# A minibinder against a Streptomyces helix-turn-helix regulator

The target was a helix-turn-helix transcriptional regulator from Streptomyces.

Target sequence: MTATVQPTLDGTISRNVRARRIARGWTQEEAGRYFGELTGAPWSNAVWSAAERQTRPRDWTATEIALLSRLFACQIGDLFQPETPIPTCPTCGQEVPR

Starting binder: SSNSLLSPKEMKDILLALMAAIKQQPANMKKFRKIAAQNRDMIEGDAELMRTYKETVRVHPELIAAAQ

Co-folded model of the target and the binder:
Amino acid sequence: MTATVQPTLDGTISRNVRARRIARGWTQEEAGRYFGELTGAPWSNAVWSAAERQTRPRDWTATEIALLSRLFACQIGDLFQPETPIPTCPTCGQEVPR
Amino acid sequence: SSNSLLSPKEMKDILLALMAAIKQQPANMKKFRKIAAQNRDMIEGDAELMRTYKETVRVHPELIAAAQ
Repeated sequence: MTATVQPTLDGTISRNVRARRIARGWTQEEAGRYFGELTGAPWSNAVWSAAERQTRPRDWTATEIALLSRLFACQIGDLFQPETPIPTCPTCGQEVPR
Repeated sequence: SSNSLLSPKEMKDILLALMAAIKQQPANMKKFRKIAAQNRDMIEGDAELMRTYKETVRVHPELIAAAQ
């Protein structure tokens, strides 16, 4: 009954965004505020929450993708990966073994 | 003045990452076409982008059929 649907790239980006927000311990309100500072226009909790949804995902622009990589201090290609990033130690930033 | 929230290096990195994503899943070519359409001069003027584009077209020739 449940069909496995390959996620679109936009859905993959939204999954990565959610995972990286959670890894930093940010609320959706905080993430929206921080991202809004980068875009130069406010991102409410509701707008950010909708951007994290994988069903009918946001049509992420090139500018937004670049700003996400800055926000999360990751490479642009990291946002396109279907797997969760390798976790790092939040104190020292060093990679933690799987 | 600058309208550059997005640097040329970041745009190049996005285009390279999009083409890599097509190799993983051809359905991603729709997103690439949308962004690449606004950046044709950069792709044609950068040897790495142009080389990567030619290889992507070789593996997925349908990419140019829609562009024609």

All structures and binding effects described here are model predictions, not experimental findings.

## The binder's first two helices

Ile14→Glu, in helix 1, gave a binder predicted to be far looser than the incumbent, the best design so far and at this point the starting sequence. Glutamate touched the same target residues as isoleucine: Ala62, Ile65 and Ile76. All are nonpolar, so the carboxylate probably gave up water without finding a compensating partner.

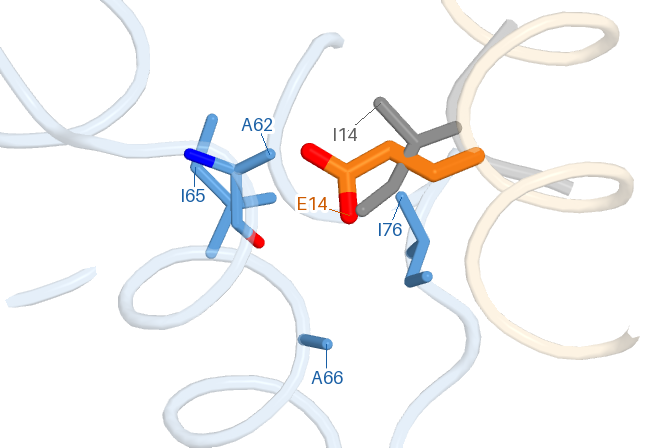
Ile14→Glu beside target Ala62, Ile65 and Ile76, with the old side chain gray, the new one orange and target residues blue. Throughout, dashed lines are the polar contacts of just the one model drawn; the discussion ignores those that don't recur across predictions.

As a result of Glu10→Gln, also in helix 1, predicted affinity fell. Glutamate had packed against target Ala66 and formed a salt bridge with target Arg70. The similarly sized but neutral glutamine lost the bridge, and binder Leu5 lost its backbone hydrogen bond to that arginine. The charge appeared to matter.

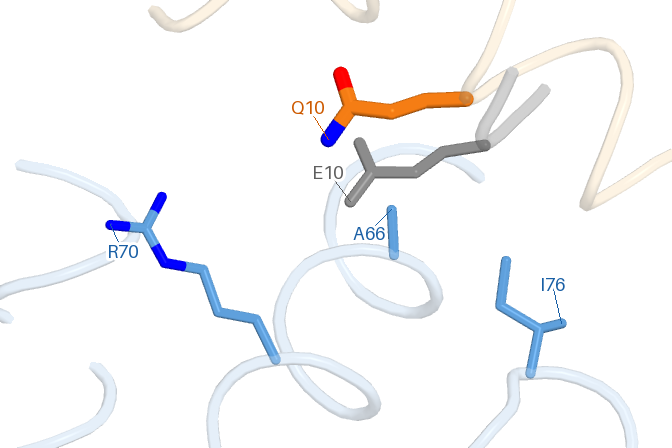
Glu10→Gln with target Ala66, Arg70 and Ile76.

The modelled outcome of Ala17→Lys + Lys31→Tyr was a large loss of target engagement. In helix 2, Lys31 had formed salt bridges with target Asp10 and Asp59 and a hydrogen bond to the backbone of target Trp60; tyrosine kept only the packing on target Leu9 and Asp10. In helix 1, residue 17 moved from target Phe80 to Ile76, and the binder shifted. Either change could have been responsible.

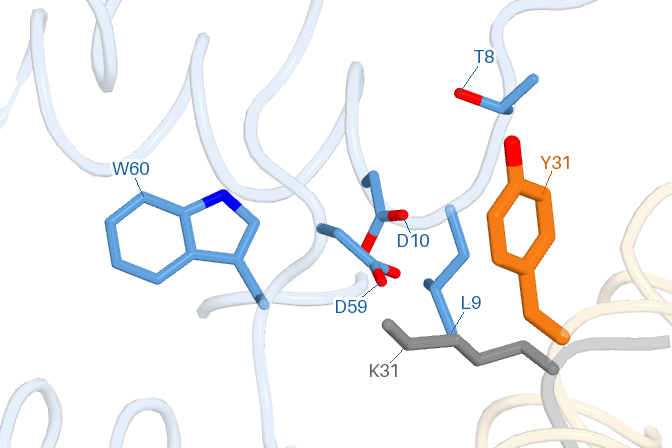
Lys31→Tyr with target Leu9, Asp10, Asp59 and Trp60.

## The N-terminal loop

Leu6→Lys gave a binder predicted to be tighter, and it became the incumbent. Leucine had rested on target Ala62 and Thr63. Lysine kept both contacts, reached target Ala66 and added a hydrogen bond to Thr63. A long hydrocarbon stem with a polar tip plausibly suited this partly polar surface.

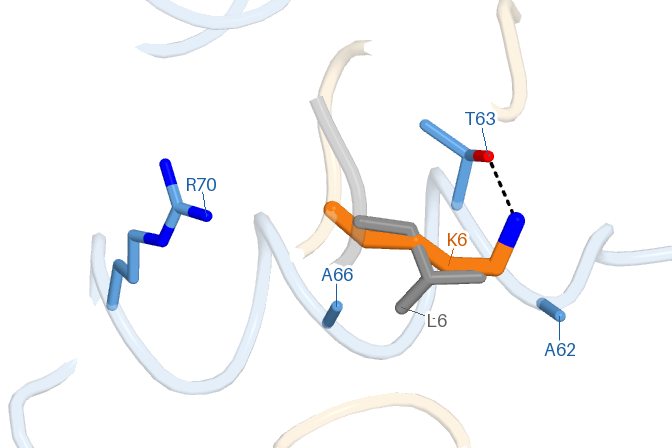
Leu6→Lys with target Ala62, Thr63, Ala66 and Arg70.

With Ser2→Glu + Asn3→Phe, predicted affinity was neither clearly gained nor lost, and the incumbent stayed. Ser2 had only grazed target Thr63, Asn3 had no stable partner, and neither replacement found one.

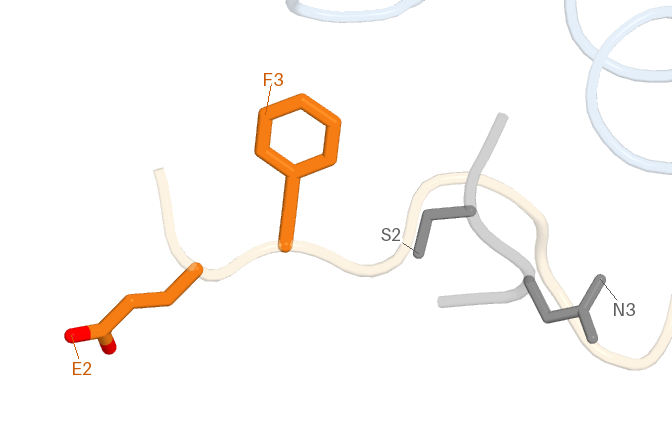
Ser2→Glu + Asn3→Phe, with the old binder laid onto the new pose and no target residue near enough to draw.

## Helix 2 and the target's aspartates

The computed outcome of Lys31→Arg was a large loss of engagement. Arginine retained the salt bridge to target Asp10 and the hydrogen bond to the target's Trp60 backbone, but it merely packed against target Asp59 without a salt bridge. Positive charge alone was apparently insufficient: lysine's compact ammonium group may have fitted among the three partners better than a broad guanidinium.

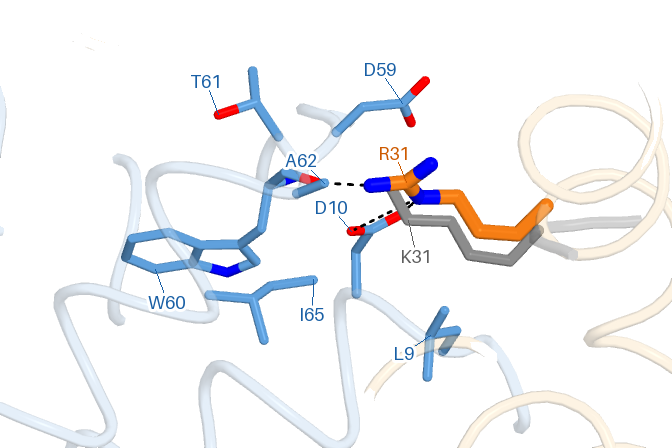
Lys31→Arg with target Leu9, Asp10, Asp59 and Trp60.

Lys31→Glu gave a binder predicted to be far looser than the incumbent. The model could not place it reliably, so its contacts were unknown. A negative charge between target Asp10 and Asp59 would be expected to turn attraction into repulsion.

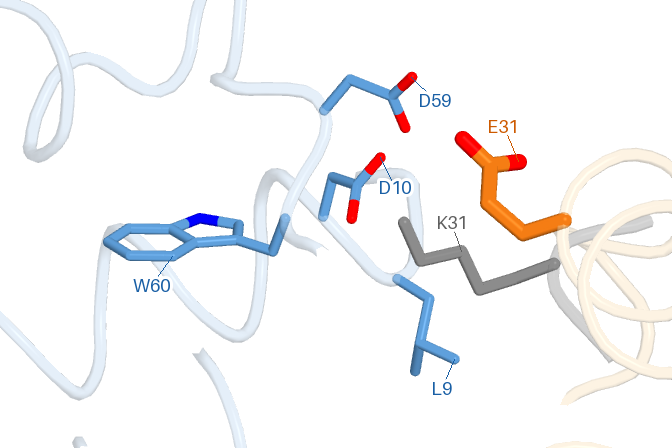
Lys31→Glu with target Leu9, Asp10, Asp59 and Trp60.

## Where the loop meets helix 1

As a result of Glu10→Tyr, predicted affinity fell sharply. Tyrosine only brushed target Ile76 and could not replace the salt bridge to target Arg70. The binder's loop also lost the hydrogen bonds from Leu5 to target Arg70 and from Lys6 to target Thr63, suggesting that Glu10 helped seat it.

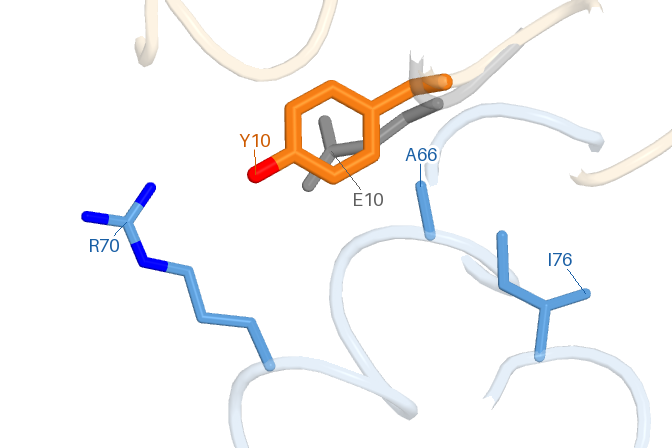
Glu10→Tyr with target Ala66, Arg70 and Ile76.

The predicted outcome of Ser7→Lys + Asp13→Asn was a large loss of engagement. Residue 7 gave up a faint contact with target Arg70, while residue 13 still skimmed target Ile76. The same two loop hydrogen bonds disappeared. Both changes made the binder more positive, perhaps unfavorably near Arg70, but their effects could not be separated.

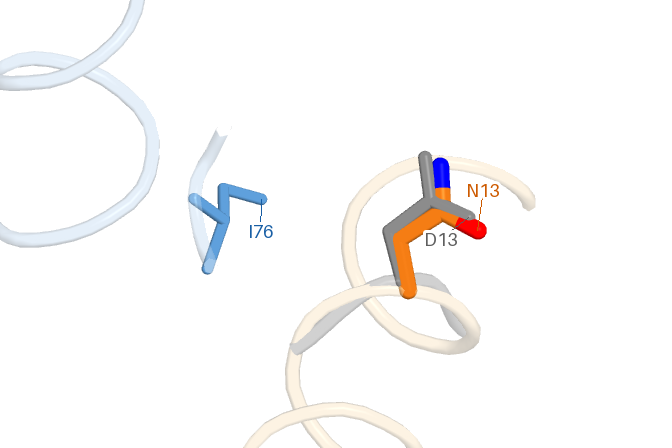
Asp13→Asn with target Ile76.

## Positions facing the target's 59–63 segment

Lys6→Tyr + Lys34→Arg gave a binder predicted to be far looser than the incumbent. Tyrosine still packed on target Thr63 but lost lysine's hydrogen bond to it and the contacts with target Ala62 and Ala66. In helix 2, Arg34 preserved the salt bridge to target Asp59. The contacts pointed toward position 6, although neither change was tested alone.

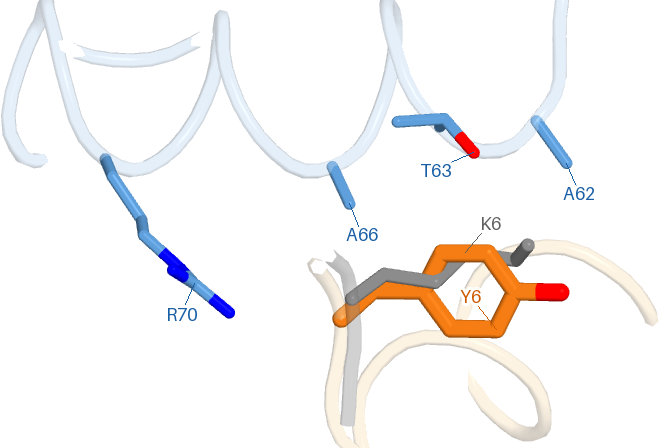
Lys6→Tyr with target Ala62, Thr63, Ala66 and Arg70.

## Helix 1 and the periphery

As a result of Leu18→Ile, predicted affinity dropped steeply. Leucine had packed on target Phe80; isoleucine touched target Ala62 and Ile76 as well. However, the binder shifted, and Leu5 and Lys6 lost their hydrogen bonds to the target. Branching nearer the backbone may have forced a poorer overall fit despite the added contacts.

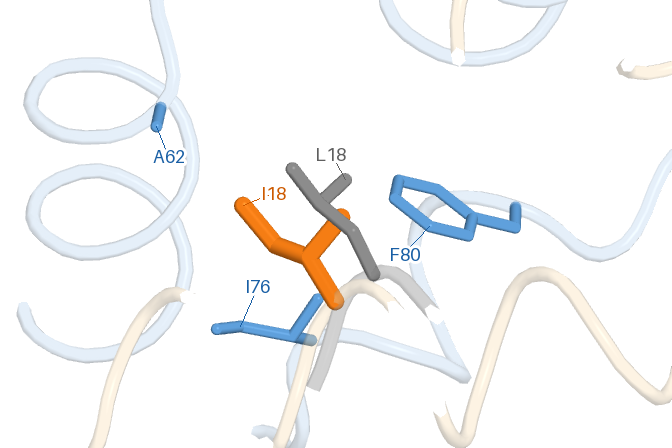
Leu18→Ile with target Ala62, Ile76 and Phe80, the old binder laid onto the new pose.

The modelled outcome of Ser7→Thr + Pro61→Arg was improved engagement, and this variant became the incumbent, retaining Lys6. Threonine, like serine, only grazed target Arg70, and binder residue 61, in helix 3, made no lasting target contact before or after. Binder Asp13 gained packing on target Ile76 and binder Lys34 on target Asp59, while other contacts lapsed. These shifts did not clearly explain the gain, and neither change could be credited alone.

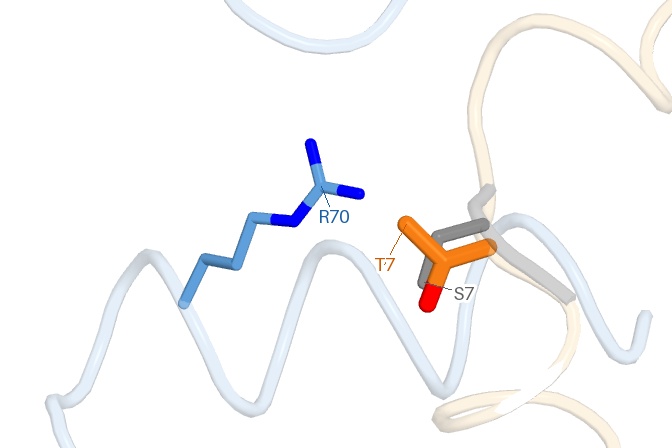
Ser7→Thr with target Arg70.

Ile14→His gave a binder predicted to be far looser than the incumbent, with no reliable placement on the target. Isoleucine had nestled against target Ala62, Ile65 and Ile76. Like glutamate earlier, the polar imidazole probably suited that nonpolar patch poorly, and its flat ring may also have been the wrong shape.

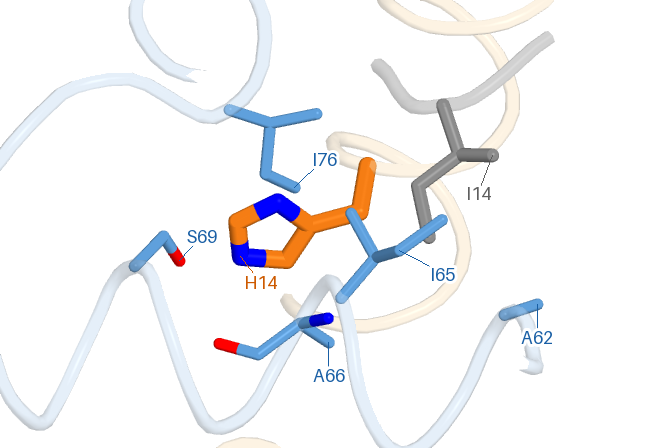
Ile14→His laid onto the earlier design's pose, with target Ala62, Ile65 and Ile76.

With Ser2→Tyr + Leu5→Met, predicted affinity was essentially unchanged, and the incumbent stayed. In the incumbent, Ser2 packed on target Thr63 and formed a backbone hydrogen bond with it; tyrosine kept both and added a hydrogen bond to target Glu64. Methionine held on to target Thr39 and Arg70 but lost leucine's packing on Thr63. The effects may have cancelled, or both been small.

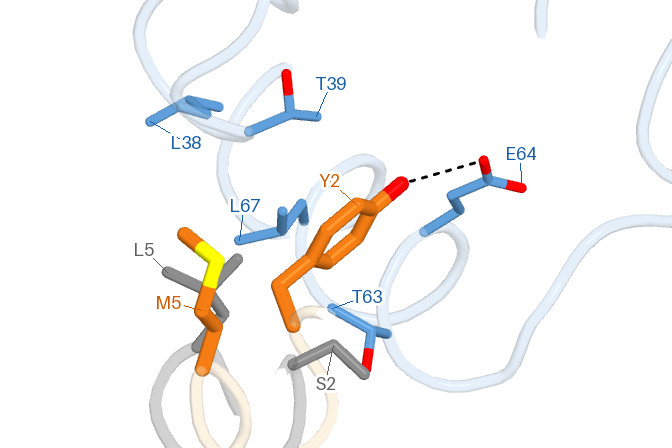
Ser2→Tyr + Leu5→Met with target Thr39, Thr63 and Glu64.

The computed outcome of Leu18→Gln was a large loss of engagement, and no dependable pose emerged. A polar amide was presumably a poor substitute for leucine against the ring of target Phe80. Together with the isoleucine variant, this suggested a need for both nonpolar character and a particular shape.

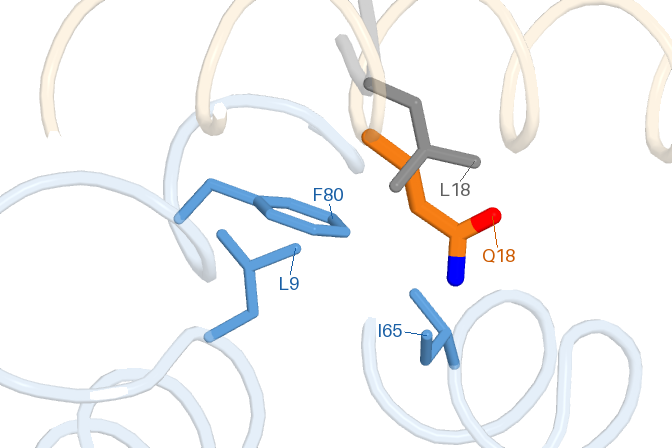
Leu18→Gln with target Leu9, Ile65 and Phe80.

## Toward target Leu9 and Arg70

Asn28→Ala, in helix 2, gave a binder predicted to be on par with the incumbent, which was retained. Both side chains made only glancing contact with target Leu9, so the amide seemed to have contributed little.

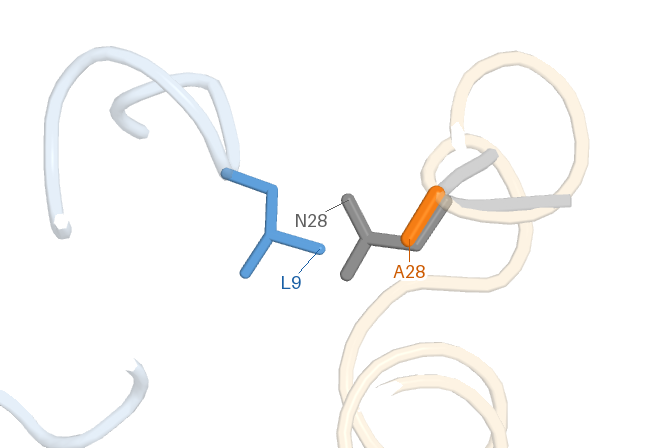
Asn28→Ala with target Leu9.

As a result of Glu10→Asn, much predicted affinity was lost. The incumbent's glutamate packed on target Ala66 and Ile76 and paired with target Arg70, whereas the shorter, neutral asparagine held no persistent contact. The binder shifted, and its Leu5 again lost the backbone hydrogen bond to Arg70, as with every replacement of Glu10.

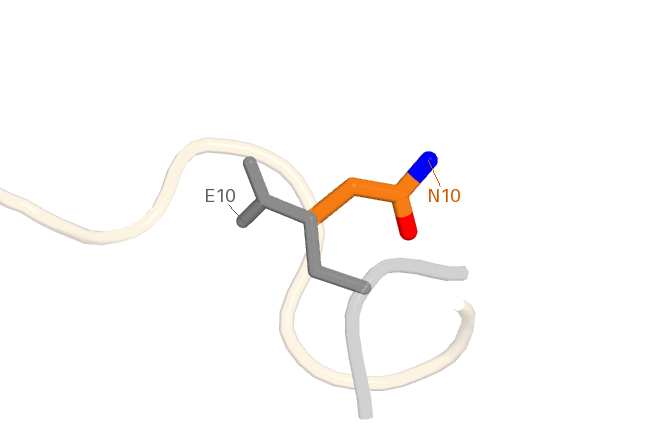
Glu10→Asn, with the old binder laid onto the new pose and no target residue near enough to draw.

## What the target asks of a binder

The best design carried Leu6→Lys + Ser7→Thr + Pro61→Arg. It was predicted to bind far better than the starting design, through a confidently modelled interface.

Final binder: SSNSLKTPKEMKDILLALMAAIKQQPANMKKFRKIAAQNRDMIEGDAELMRTYKETVRVHRELIAAAQ

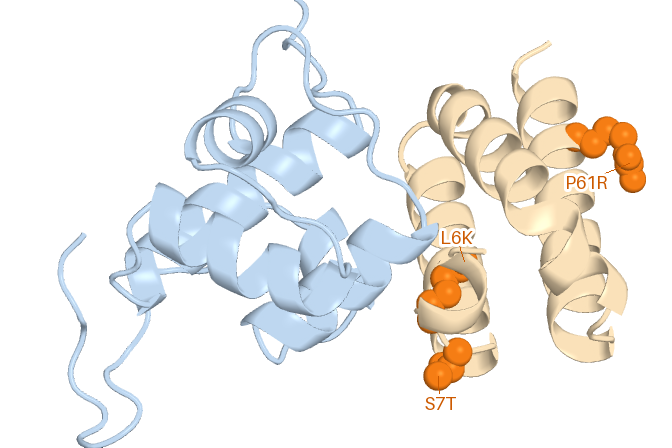
The final complex, with the target pale blue, the binder pale orange and side chains that differ from the start as orange spheres.

The predictions favored a nonpolar center on helix 1, with binder Ile14 against target Ala62, Ile65 and Ile76, and binder Leu18 against target Phe80. Binder Met11 and Ala17 packed alongside, although neither was varied alone. Polar replacements at 14 or 18 were strongly disfavored, as was isoleucine at 18.

Around that center, they favored closely matched charges. Binder position 10 called for glutamate to pair with target Arg70, and none of the neutral replacements sufficed. Position 31 called for lysine to link target Asp10, Asp59 and the Trp60 backbone, which even arginine did not reproduce. Binder Lys34 supplied another salt bridge to Asp59.

In the binder's loop, the predictions favored lysine over leucine at position 6, hydrogen-bonded to target Thr63, and the pairing of Thr7 with the distant Arg61. Positions 2, 3, 5 and 28 tolerated the changes tried. The changes to avoid were those that put polar groups into the nonpolar center, broke the salt bridges, or cost the loop its hydrogen bonds to target Thr63 and Arg70.